# Reading an antibody interface on ribosomal protein uS17

The antibody Fv in this tutorial covers a patch of strands and loops on bacterial small ribosomal subunit protein uS17, where positively charged side chains lie among hydrophobic and aromatic ones. All structures and binding outcomes here come from computation, with no experimental measurement behind them.

Target sequence: MSEEVSNTTTAPERERNLRKTRVGEVVSSAMDKTIVVRTVTRVPHPKFGKITKMVKKFYVHDEKNEAKVGDRVSIAETRPLSRLKRWRLVEILKH

Starting design: VH: QITLKESGPTLVKPTQTLTLTCTFSGFSLSSSDILVSWIRQPPGKALEWLASIGYDDGTLNNPSLKSRLTVTKDTSKNQVVLTMTNMDPVDTATYYCARELFVEGSMIILDVWGQGTLVTVSS VL: DIQMTQSPSSLSTSVGDRVTITCRASQGILENLAWYQQKPGKAPKLLIYAADNLQSGVASRFSGSGSGTDFTFTISSLQPEDVATYFCQQTFTEVPTFGQGTKLEIK

Modelled complex:
Amino acid sequence: MSEEVSNTTTAPERERNLRKTRVGEVVSSAMDKTIVVRTVTRVPHPKFGKITKMVKKFYVHDEKNEAKVGDRVSIAETRPLSRLKRWRLVEILKH
Amino acid sequence: QITLKESGPTLVKPTQTLTLTCTFSGFSLSSSDILVSWIRQPPGKALEWLASIGYDDGTLNNPSLKSRLTVTKDTSKNQVVLTMTNMDPVDTATYYCARELFVEGSMIILDVWGQGTLVTVSS
Amino acid sequence: DIQMTQSPSSLSTSVGDRVTITCRASQGILENLAWYQQKPGKAPKLLIYAADNLQSGVASRFSGSGSGTDFTFTISSLQPEDVATYFCQQTFTEVPTFGQGTKLEIK
């Protein structure tokens, strides 16, 4: 019953119905039900306008421990599940 | 100008309960990215994280001390309170509160610290 | 818990010298490491986060590098005001842990 509540809980608010998603590569799967996913994005520098690469890591909930290092994955933002873990595995992408 | 200040007793007897208050200004516990942390440092020894408390239900305690620690907050007073039971001479340390920020890619940083308060546990 | 081991435990060197301190994690922590300076009688001050990012307001002579288990902190040219103990901290797990510190003195 609460599964959909946790996905939208934050309750469906108009400004928050757009959940952020990311695609990245799994760089750690050593923790139970938790993977670390690395993304690389290109963004303008806020003061200079030059394009830079931003590398970020996200702690991602993997309930079934199914993702492995090297997998490309789609992840979605959630409410914080812990201090670090604020994303959830959506799918493992095929190549 | 972000500040934090620890207050409470400086001398505690073994088995007693320590209660310390962190009073902070210049920020609030307004998002899940901002917490207040308690850290201690025994004289001449390494720092040890004790607990953190944030905007919502996000209280976190060091598992090695979990049964002894309680952290609460009063957001109207900008205060966080640490309670630590069954004090022992090995708990003699300087106790700090600090602002903790969650930063993606960097994870956790403790960017502003209080001056600390020395708590001595002896008979 | 992840154990953080620093070396050396202390060092004494001259103004203008290059200082190198190392920190090793008991398991891989990616680049999730911070460095702090603690002057005698004072609280720690954050210098470097995410292994190599200099905190705002920190002098450029401080730098860091490393990933995985082995990390290095460097002061390119030691100044008198750098006398302090320096600590690493892993931020990879929910229980952050600190190195025991390196005491830096000027001879």
């Amino acid at each position: 019953m609460s599964e959909e509540v946790s996905n939208t809980t934050t309750a469906p608010e108009r400004e928050r119905n757009l959940r952020k998603t990311r695609v990245g590569e799994v760089v750690s799967s050593a923790m139970d039900k938790t993977i670390v996913v690395r993304t690389v994005t290109r963004v303008p520098h806020p003061k200079f306008g030059k394009i830079t690469k931003m590398v970020k890591k996200f702690y991602v909930h993997d309930e079934k421990n199914e993702a492995k290092v090297g997998d490309r994955v789609s992840i979605a933002e959630t409410r914080p599940l812990s201090r670090l873990k604020r994303w959830r595995l959506v799918e493992i992408l095929k190549h | 100008q972000i500040t934090l200040k620890e207050s409470g007793p400086t001398l505690v007897k073994p088995t007693q309960t320590l209660t310390l208050t962190c009073t902070f200004s210049g920020f609030s516990l307004s998002s899940s990215d901002i917490l207040v942390s308690w850290i201690r440092q025994p004289p001449g020894k390494a720092l040890e994280w004790l607990a953190s408390i944030g905007y919502d239900d996000g209280t976190l305690n060091n598992p090695s001390l979990k049964s002894r620690l309680t952290v609460t907050k009063d957001t109207s007073k900008n205060q966080v309170v640490l309670t630590m039971t069954n004090m022992d001479p090995v708990d003699t340390a300087t106790y700090y509160c600090a602002r903790e920020l969650f930063v993606e890619g960097s994870m956790i940083i403790l960017d502003v610290w209080g001056q600390g308060t020395l708590v001595t546990v002896s008979s | 818990d992840i154990q953080m081991t620093q070396s050396p435990s202390s060092l004494s060197t001259s103004v203008g010298d290059r200082v190198t301190i190392t920190c090793r994690a008991s398991q891989g922590i990616l680049e999730n490491l911070a460095w702090y300076q603690q002057k005698p009688g004072k609280a720690p001050k954050l210098l470097i986060y995410a292994a190599d990012n200099l905190q705002s307001g920190v002098a450029s002579r401080f730098s860091g590098s490393g990933s995985g288990t082995d990390f290095t902190f460097t002061i390119s040219s030691l100044q008198p005001e750098d006398v302090a103990t320096y600590f690493c901290q892993q931020t990879f797990t929910e229980v952050p842990t600190f190195g025991q510190g390196t005491k830096l003195e000027i001879k």

Numbering is sequential along each chain, and binder residues are marked heavy or light. Each step is compared with the reference, the best design so far, beginning with the starting design.

## Heavy Glu104Asp/light Pro96Lys

Would the heavy Glu104Asp/light Pro96Lys variant bind less well than the reference? Yes, it is predicted to bind less well. In the reference, heavy Glu104 has no steady target contact, while light Pro96 rests against target Arg83. The variant cannot be placed reliably. A lysine beside that arginine could be repelled, though neither replacement is tested alone.

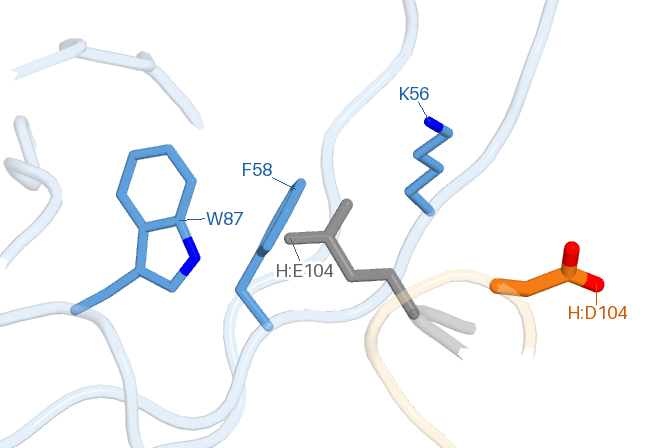
Heavy Glu104Asp is shown with the old side chain in gray, the new one in orange, and target Lys56, Phe58 and Trp87 in blue. Each close-up shows one of several predicted models, with close polar atoms joined by dashes; the text follows the consensus of the predictions, so the two can differ.

## Heavy Asp56Phe/light Phe92Tyr

Should we expect heavy Asp56Phe/light Phe92Tyr to boost binding? No, expect a decline. Heavy Asp56 only grazes target Arg79, but light Phe92 lies against target Met31, Val36 and Tyr59, and its backbone hydrogen-bonds to that tyrosine. An added hydroxyl may suit this greasy patch poorly, although the variant yields no dependable structure to check.

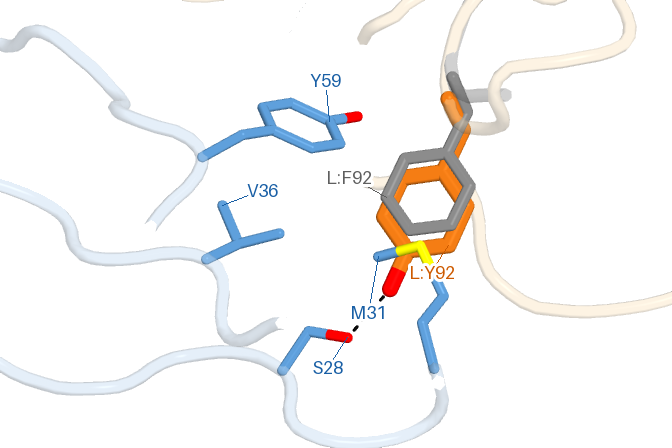
Light Phe92Tyr is shown with target Ser28, Met31, Val36 and Tyr59.

## Light Thr93Leu

Does light Thr93Leu give better affinity than the reference has? No, predicted affinity is poorer. The threonine only brushes target Arg83 and Leu84, and the variant's binding position is uncertain, so the contacts do not explain the loss.

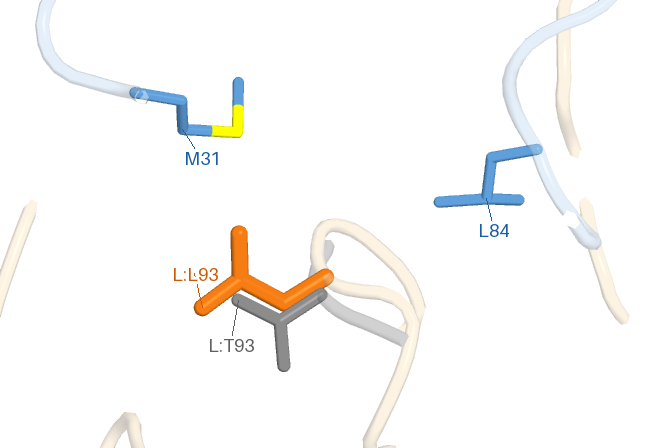
Light Thr93Leu is shown with target Met31 and Leu84.

## Heavy Ser52Glu/light Glu31Arg

Is heavy Ser52Glu/light Glu31Arg good or bad for binding? Bad, by prediction. Heavy Ser52 hydrogen-bonds to target Arg83, and light Glu31 forms a salt bridge with target Lys57. With no trustworthy model of the variant, we can only infer causes: the new arginine may repel the lysine, or the new glutamate may be too long for the serine's space.

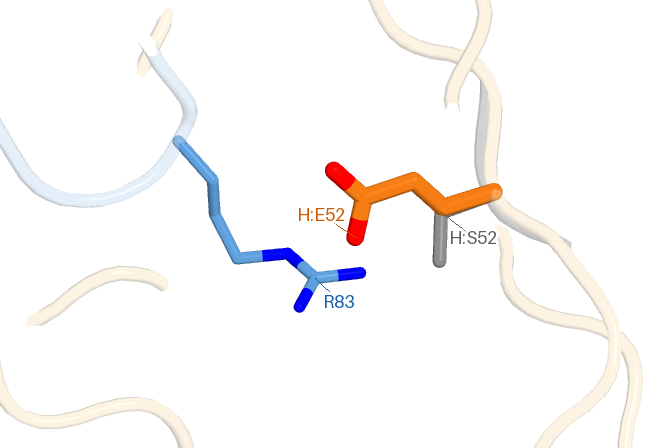
Heavy Ser52Glu is shown with target Arg83, with the variant overlaid on the reference pose.

## Heavy Asp56Gly/light Phe92Asn

Would heavy Asp56Gly/light Phe92Asn weaken binding? Yes, computed binding is weaker, and the variant's placement is unclear. Heavy Asp56 has only its marginal contact with target Arg79 to lose. Light Phe92 gives up the ring covering target Met31, Val36 and Tyr59, for which a small polar amide is probably a poor substitute, though either replacement could contribute.

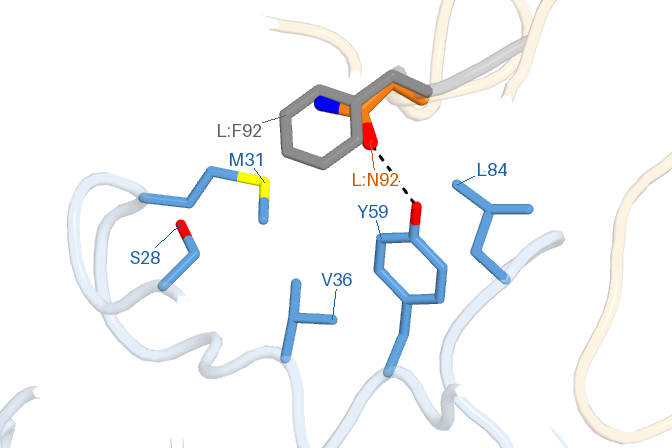
Light Phe92Asn is shown with target Met31, Val36, Tyr59 and Leu84.

## Heavy Leu60Tyr

Should we expect heavy Leu60Tyr to boost binding? Yes, a boost is predicted. The leucine sits against target Arg83, whereas the tyrosine reaches both Ser82 and Arg83, suggesting that a broad ring covers this loop better. Elsewhere, light Leu30 gains contact with target Val27, while target Arg83 loses its hydrogen bond to heavy Ser52 and its packing against heavy Glu100. This variant becomes the reference.

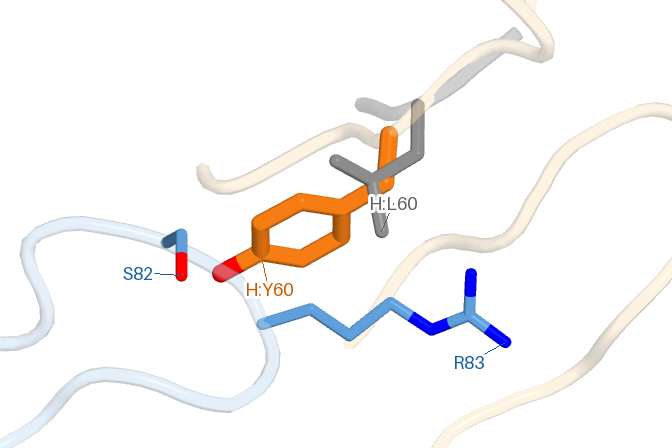
Heavy Leu60Tyr is shown with target Ser82 and Arg83.

## Light Glu31Asp/Asn32Phe

Does light Glu31Asp/Asn32Phe give better affinity than the reference has? Yes, predicted affinity is far better. Light Asp31 keeps the salt bridge to target Lys57 with a shorter side chain. Light Phe32 trades the asparagine's hydrogen bonds to target Lys57 and Tyr59 for packing against the same residues. A lysine has a hydrocarbon stem beneath its charged tip, so a ring and an acid together plausibly suit it.

Farther off, heavy Tyr55 and Asp56 now meet target Pro80, and heavy Glu104 pairs backbone to backbone with target Lys57. The salt bridge from heavy Asp33 to target Arg86 disappears, as does the packing of heavy Ile108 against target Arg83 and light Leu30 against target Val27. Both replacements enter the reference, and their contributions cannot be separated.

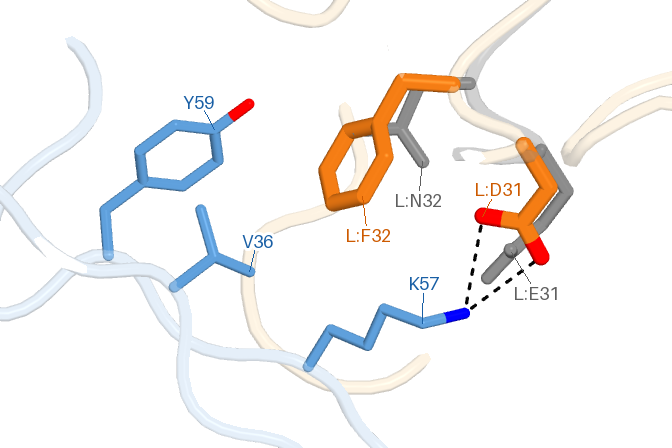
Light Glu31Asp/Asn32Phe is shown with target Val36, Lys57 and Tyr59.

## Heavy Leu35Phe/light Glu94Met

Is heavy Leu35Phe/light Glu94Met good or bad for binding? Bad, with a large predicted loss. Heavy Leu35 scarcely reaches target Arg83 and Arg86. Light Glu94, however, hydrogen-bonds to target Ser82 and to the backbone of Arg83 and Leu84, a role methionine is poorly equipped to fill. The added ring might also crowd the loop, but no reliable arrangement emerges to test either idea.

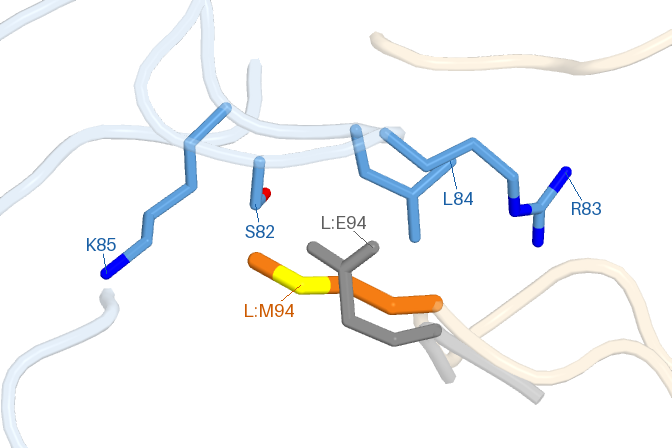
Light Glu94Met is overlaid on the reference pose, with target Ser82, Arg83, Leu84 and Lys85.

## Heavy Ser106Thr/light Thr91Phe

Would the heavy Ser106Thr/light Thr91Phe variant bind less well than the reference? Yes, less well, as modelled. Heavy Ser106 hydrogen-bonds to the target backbone at Lys57 and Tyr59 and nestles against Phe58 and Tyr59. Threonine merely leans on target Lys57, perhaps because its extra methyl prevents a close fit. Light position 91 keeps its backbone hydrogen bond to target Tyr59, but neighboring light Phe92 loses its own, so both replacements may matter.

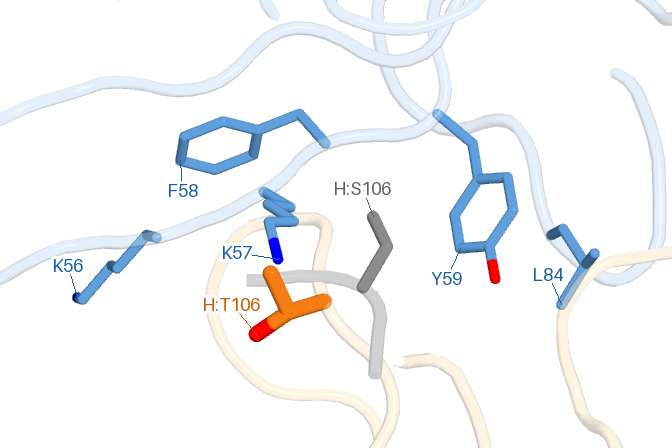
Heavy Ser106Thr is shown with target Lys57, Phe58 and Tyr59.

## Light Glu94Gln

Should we expect light Glu94Gln to boost binding? No, expect a decline. Glutamine retains the hydrogen bonds to target Ser82, Arg83 and Leu84 and the packing against Leu84, so the contacts alone offer no explanation. The missing charge is a reasonable suspect, since a carboxylate accepts hydrogen bonds more strongly than an amide and complements this basic loop.

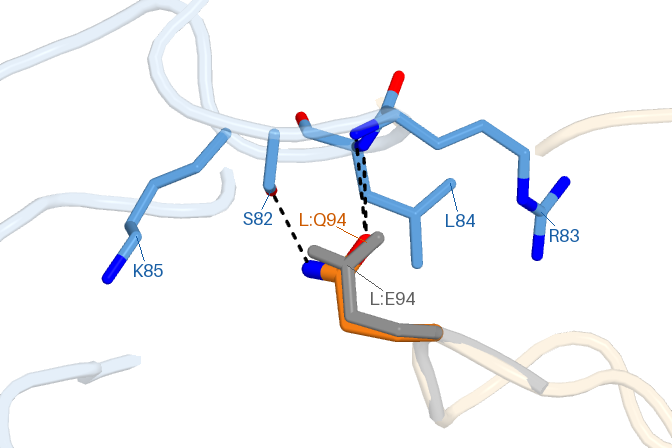
Light Glu94Gln is shown with target Ser82, Arg83, Leu84 and Lys85.

## Light Leu30Phe/Pro96Trp

Does light Leu30Phe/Pro96Trp improve affinity? No, computed affinity is far poorer. In the reference, light Leu30 touches target Val36 and light Pro96 touches target Arg83. The variant has no well-defined position on the target. Larger rings may overfill these sites, and losing proline may reshape the light chain's CDR3 loop.

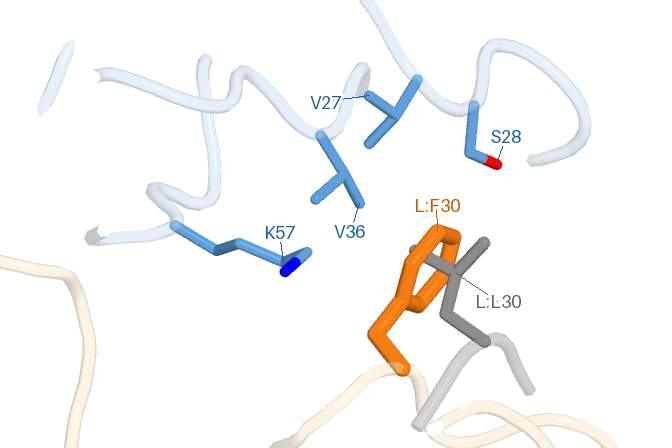
Light Leu30Phe is shown with target Val27, Ser28, Val36 and Lys57.

## Heavy Glu104Leu/Ile108Leu

Is heavy Glu104Leu/Ile108Leu good or bad for binding? Good, by prediction. Heavy position 104 keeps its backbone hydrogen bond with target Lys57, which needs no acidic side chain. Heavy Leu108 lies against both target Arg83 and Leu84, where isoleucine meets only Leu84, so moving the branch point may improve the fit. Backbone hydrogen bonds from light Thr91 to target Tyr59 and light Thr93 to target Arg83 are lost. The credit belongs to the pair, and both replacements join the reference.

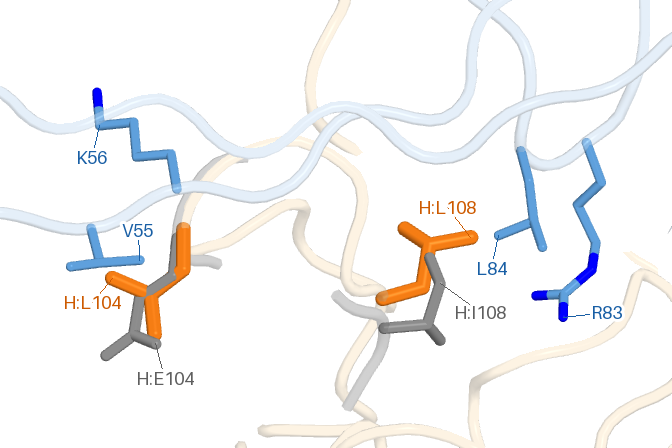
Heavy Glu104Leu/Ile108Leu is shown with target Val55, Lys56, Arg83 and Leu84.

## Heavy Phe102Ile/light Phe92Asp

Would heavy Phe102Ile/light Phe92Asp weaken binding? Yes, predicted binding is much weaker. Heavy Phe102 spans target Leu84 and Arg86, but isoleucine keeps only Arg86, and heavy Leu108 also loses target Leu84. Light Asp92 retains the backbone hydrogen bond to target Tyr59 and adds a side-chain bond, yet gives up the packing against Met31 and Tyr59. The polar gain apparently cannot repay the hydrophobic contact lost across both sites.

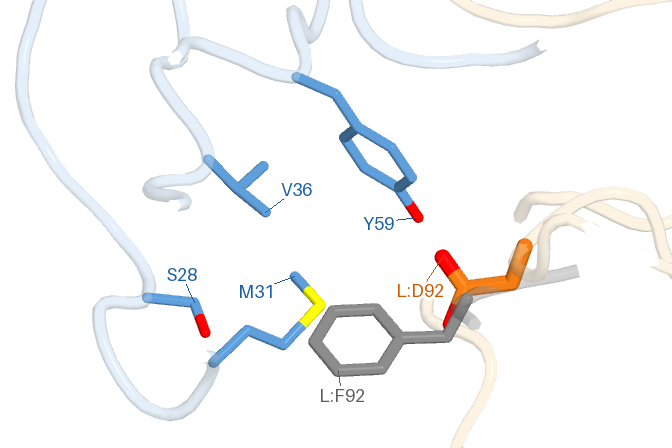
Light Phe92Asp is shown with target Ser28, Met31, Val36 and Tyr59.

## Heavy Tyr60Ser/light Glu94Pro

Should we expect heavy Tyr60Ser/light Glu94Pro to boost binding? No, a decline is predicted. Heavy Ser60 still meets target Arg83 but no longer covers Ser82. Of the glutamate's network with target Ser82, Arg83 and Leu84, light Pro94 keeps only the bond from its own backbone to Arg83. Both replacements seem to loosen the hold on the same loop.

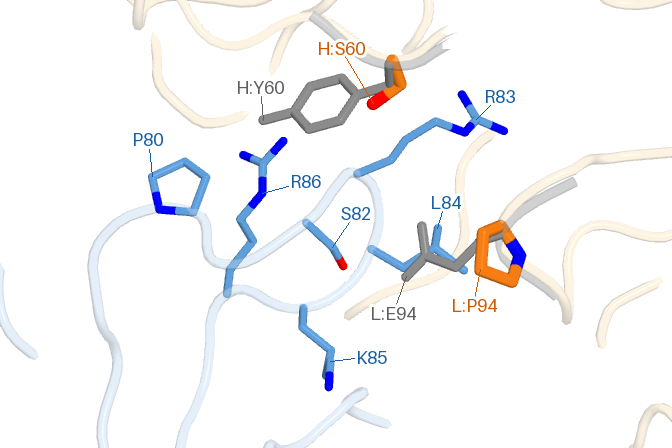
Heavy Tyr60Ser/light Glu94Pro is shown with target Pro80, Ser82, Arg83 and Leu84.

## Heavy Leu35Ile/Ser52Gly

Does heavy Leu35Ile/Ser52Gly give better affinity than the reference has? No, predicted affinity is about equal. Either side chain at heavy position 35 just skims target Arg83 and Arg86. Heavy Ser52 by now only brushes target Arg83, so glycine, with no lasting contact, probably sacrifices little. The reference stays unchanged.

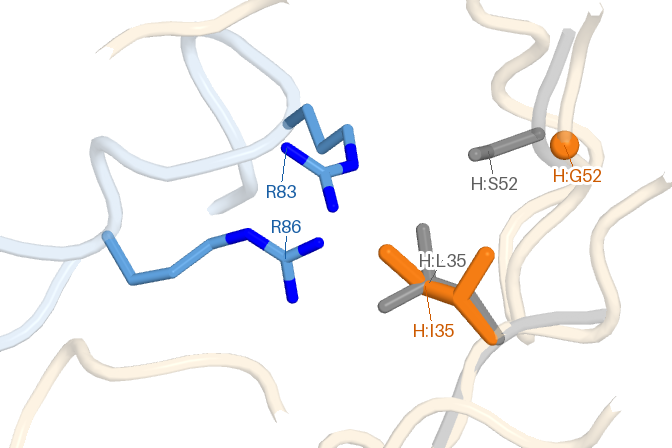
Heavy Leu35Ile/Ser52Gly is shown with target Arg83 and Arg86.

## Light Glu94Tyr

Is light Glu94Tyr good or bad for binding? Bad, as computed. Tyrosine still rests against target Arg83 and bonds to it through its own backbone. It loses the hydrogen bonds to target Ser82 and the backbone of Arg83 and Leu84, along with the packing against Leu84. A bulky phenol appears unable to stand in for the carboxylate.

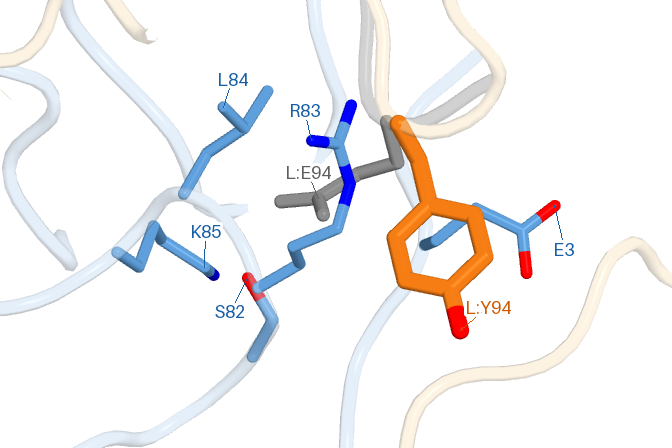
Light Glu94Tyr is shown with target Glu3, Ser82, Arg83 and Leu84.

## Heavy Gly105Gln/Ser106Ile

Would the heavy Gly105Gln/Ser106Ile variant bind less well than the reference? Yes, far less well, by prediction. Heavy Gln105 packs against target Lys56, which glycine hardly touches. Heavy Ile106 contacts target Lys57, Phe58 and Tyr59 but lacks the serine's hydrogen bonds. Heavy Leu104 also loses its backbone bond to target Lys57, and light Leu30 leaves target Val36. Extra bulk seems a poor exchange for hydrogen bonding along this strand.

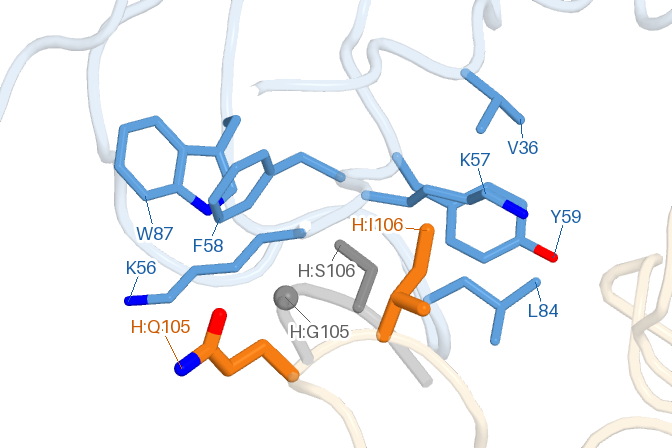
Heavy Gly105Gln/Ser106Ile is shown with target Lys56, Lys57, Phe58 and Tyr59.

## Heavy Ser106Ile/light Phe32Gln

Should we expect heavy Ser106Ile/light Phe32Gln to boost binding? No, expect a large decline. Here heavy Ile106 keeps the backbone bond to target Lys57 and leans on that residue, but loses the serine's contacts with Phe58 and Tyr59. Light Gln32 scarcely reaches target Lys57 and Tyr59, which the ring covers. Light Leu30 gains contact with target Ser28, and light Thr91 and Thr93 regain their backbone bonds, apparently without making up the difference.

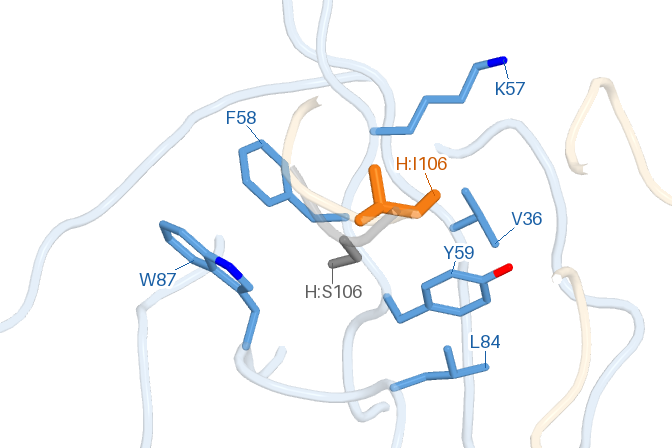
Heavy Ser106Ile is shown with target Lys57, Phe58 and Tyr59.

## What this target wants from a binder

The best design of the series combines heavy Leu60Tyr/Glu104Leu/Ile108Leu with light Glu31Asp/Asn32Phe. It is predicted to bind far better than the start, and its interface is modelled with confidence.

Final design: VH: QITLKESGPTLVKPTQTLTLTCTFSGFSLSSSDILVSWIRQPPGKALEWLASIGYDDGTYNNPSLKSRLTVTKDTSKNQVVLTMTNMDPVDTATYYCARELFVLGSMLILDVWGQGTLVTVSS VL: DIQMTQSPSSLSTSVGDRVTITCRASQGILDFLAWYQQKPGKAPKLLIYAADNLQSGVASRFSGSGSGTDFTFTISSLQPEDVATYFCQQTFTEVPTFGQGTKLEIK

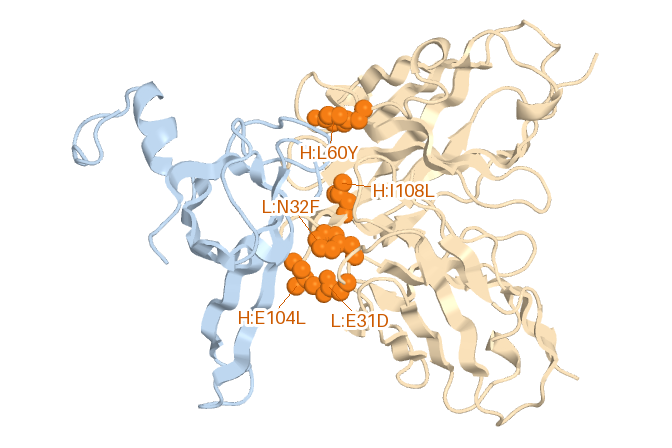
The whole complex is shown with the target in pale blue, the binder in pale orange, and side chains that differ from the start as orange spheres.

At the target loop from Ser82 to Arg86, the predictions favor acids surrounded by nonpolar and aromatic side chains. Single replacements give the clearest evidence: glutamate outranks glutamine and tyrosine at light 94, and tyrosine outranks leucine at heavy 60. Target Arg83 forms a salt bridge with heavy Glu100 and is flanked by heavy Trp49, heavy Leu108 and light Pro96, while heavy Phe102 covers target Leu84 and Arg86.

Along the target strand from Lys57 to Tyr59, they favor backbone pairing through heavy 104 and 106, with a small serine at 106, plus an acid at light 31 and phenylalanines at light 32 and 92. These preferences come from paired replacements and are less certain individually.

The predictions argue against removing the charge at light 94 and, with the same caution about pairs, against branched side chains at heavy 106, more polar residues in place of light Phe32 or Phe92, a positive charge at light 31, and large residues at light 96.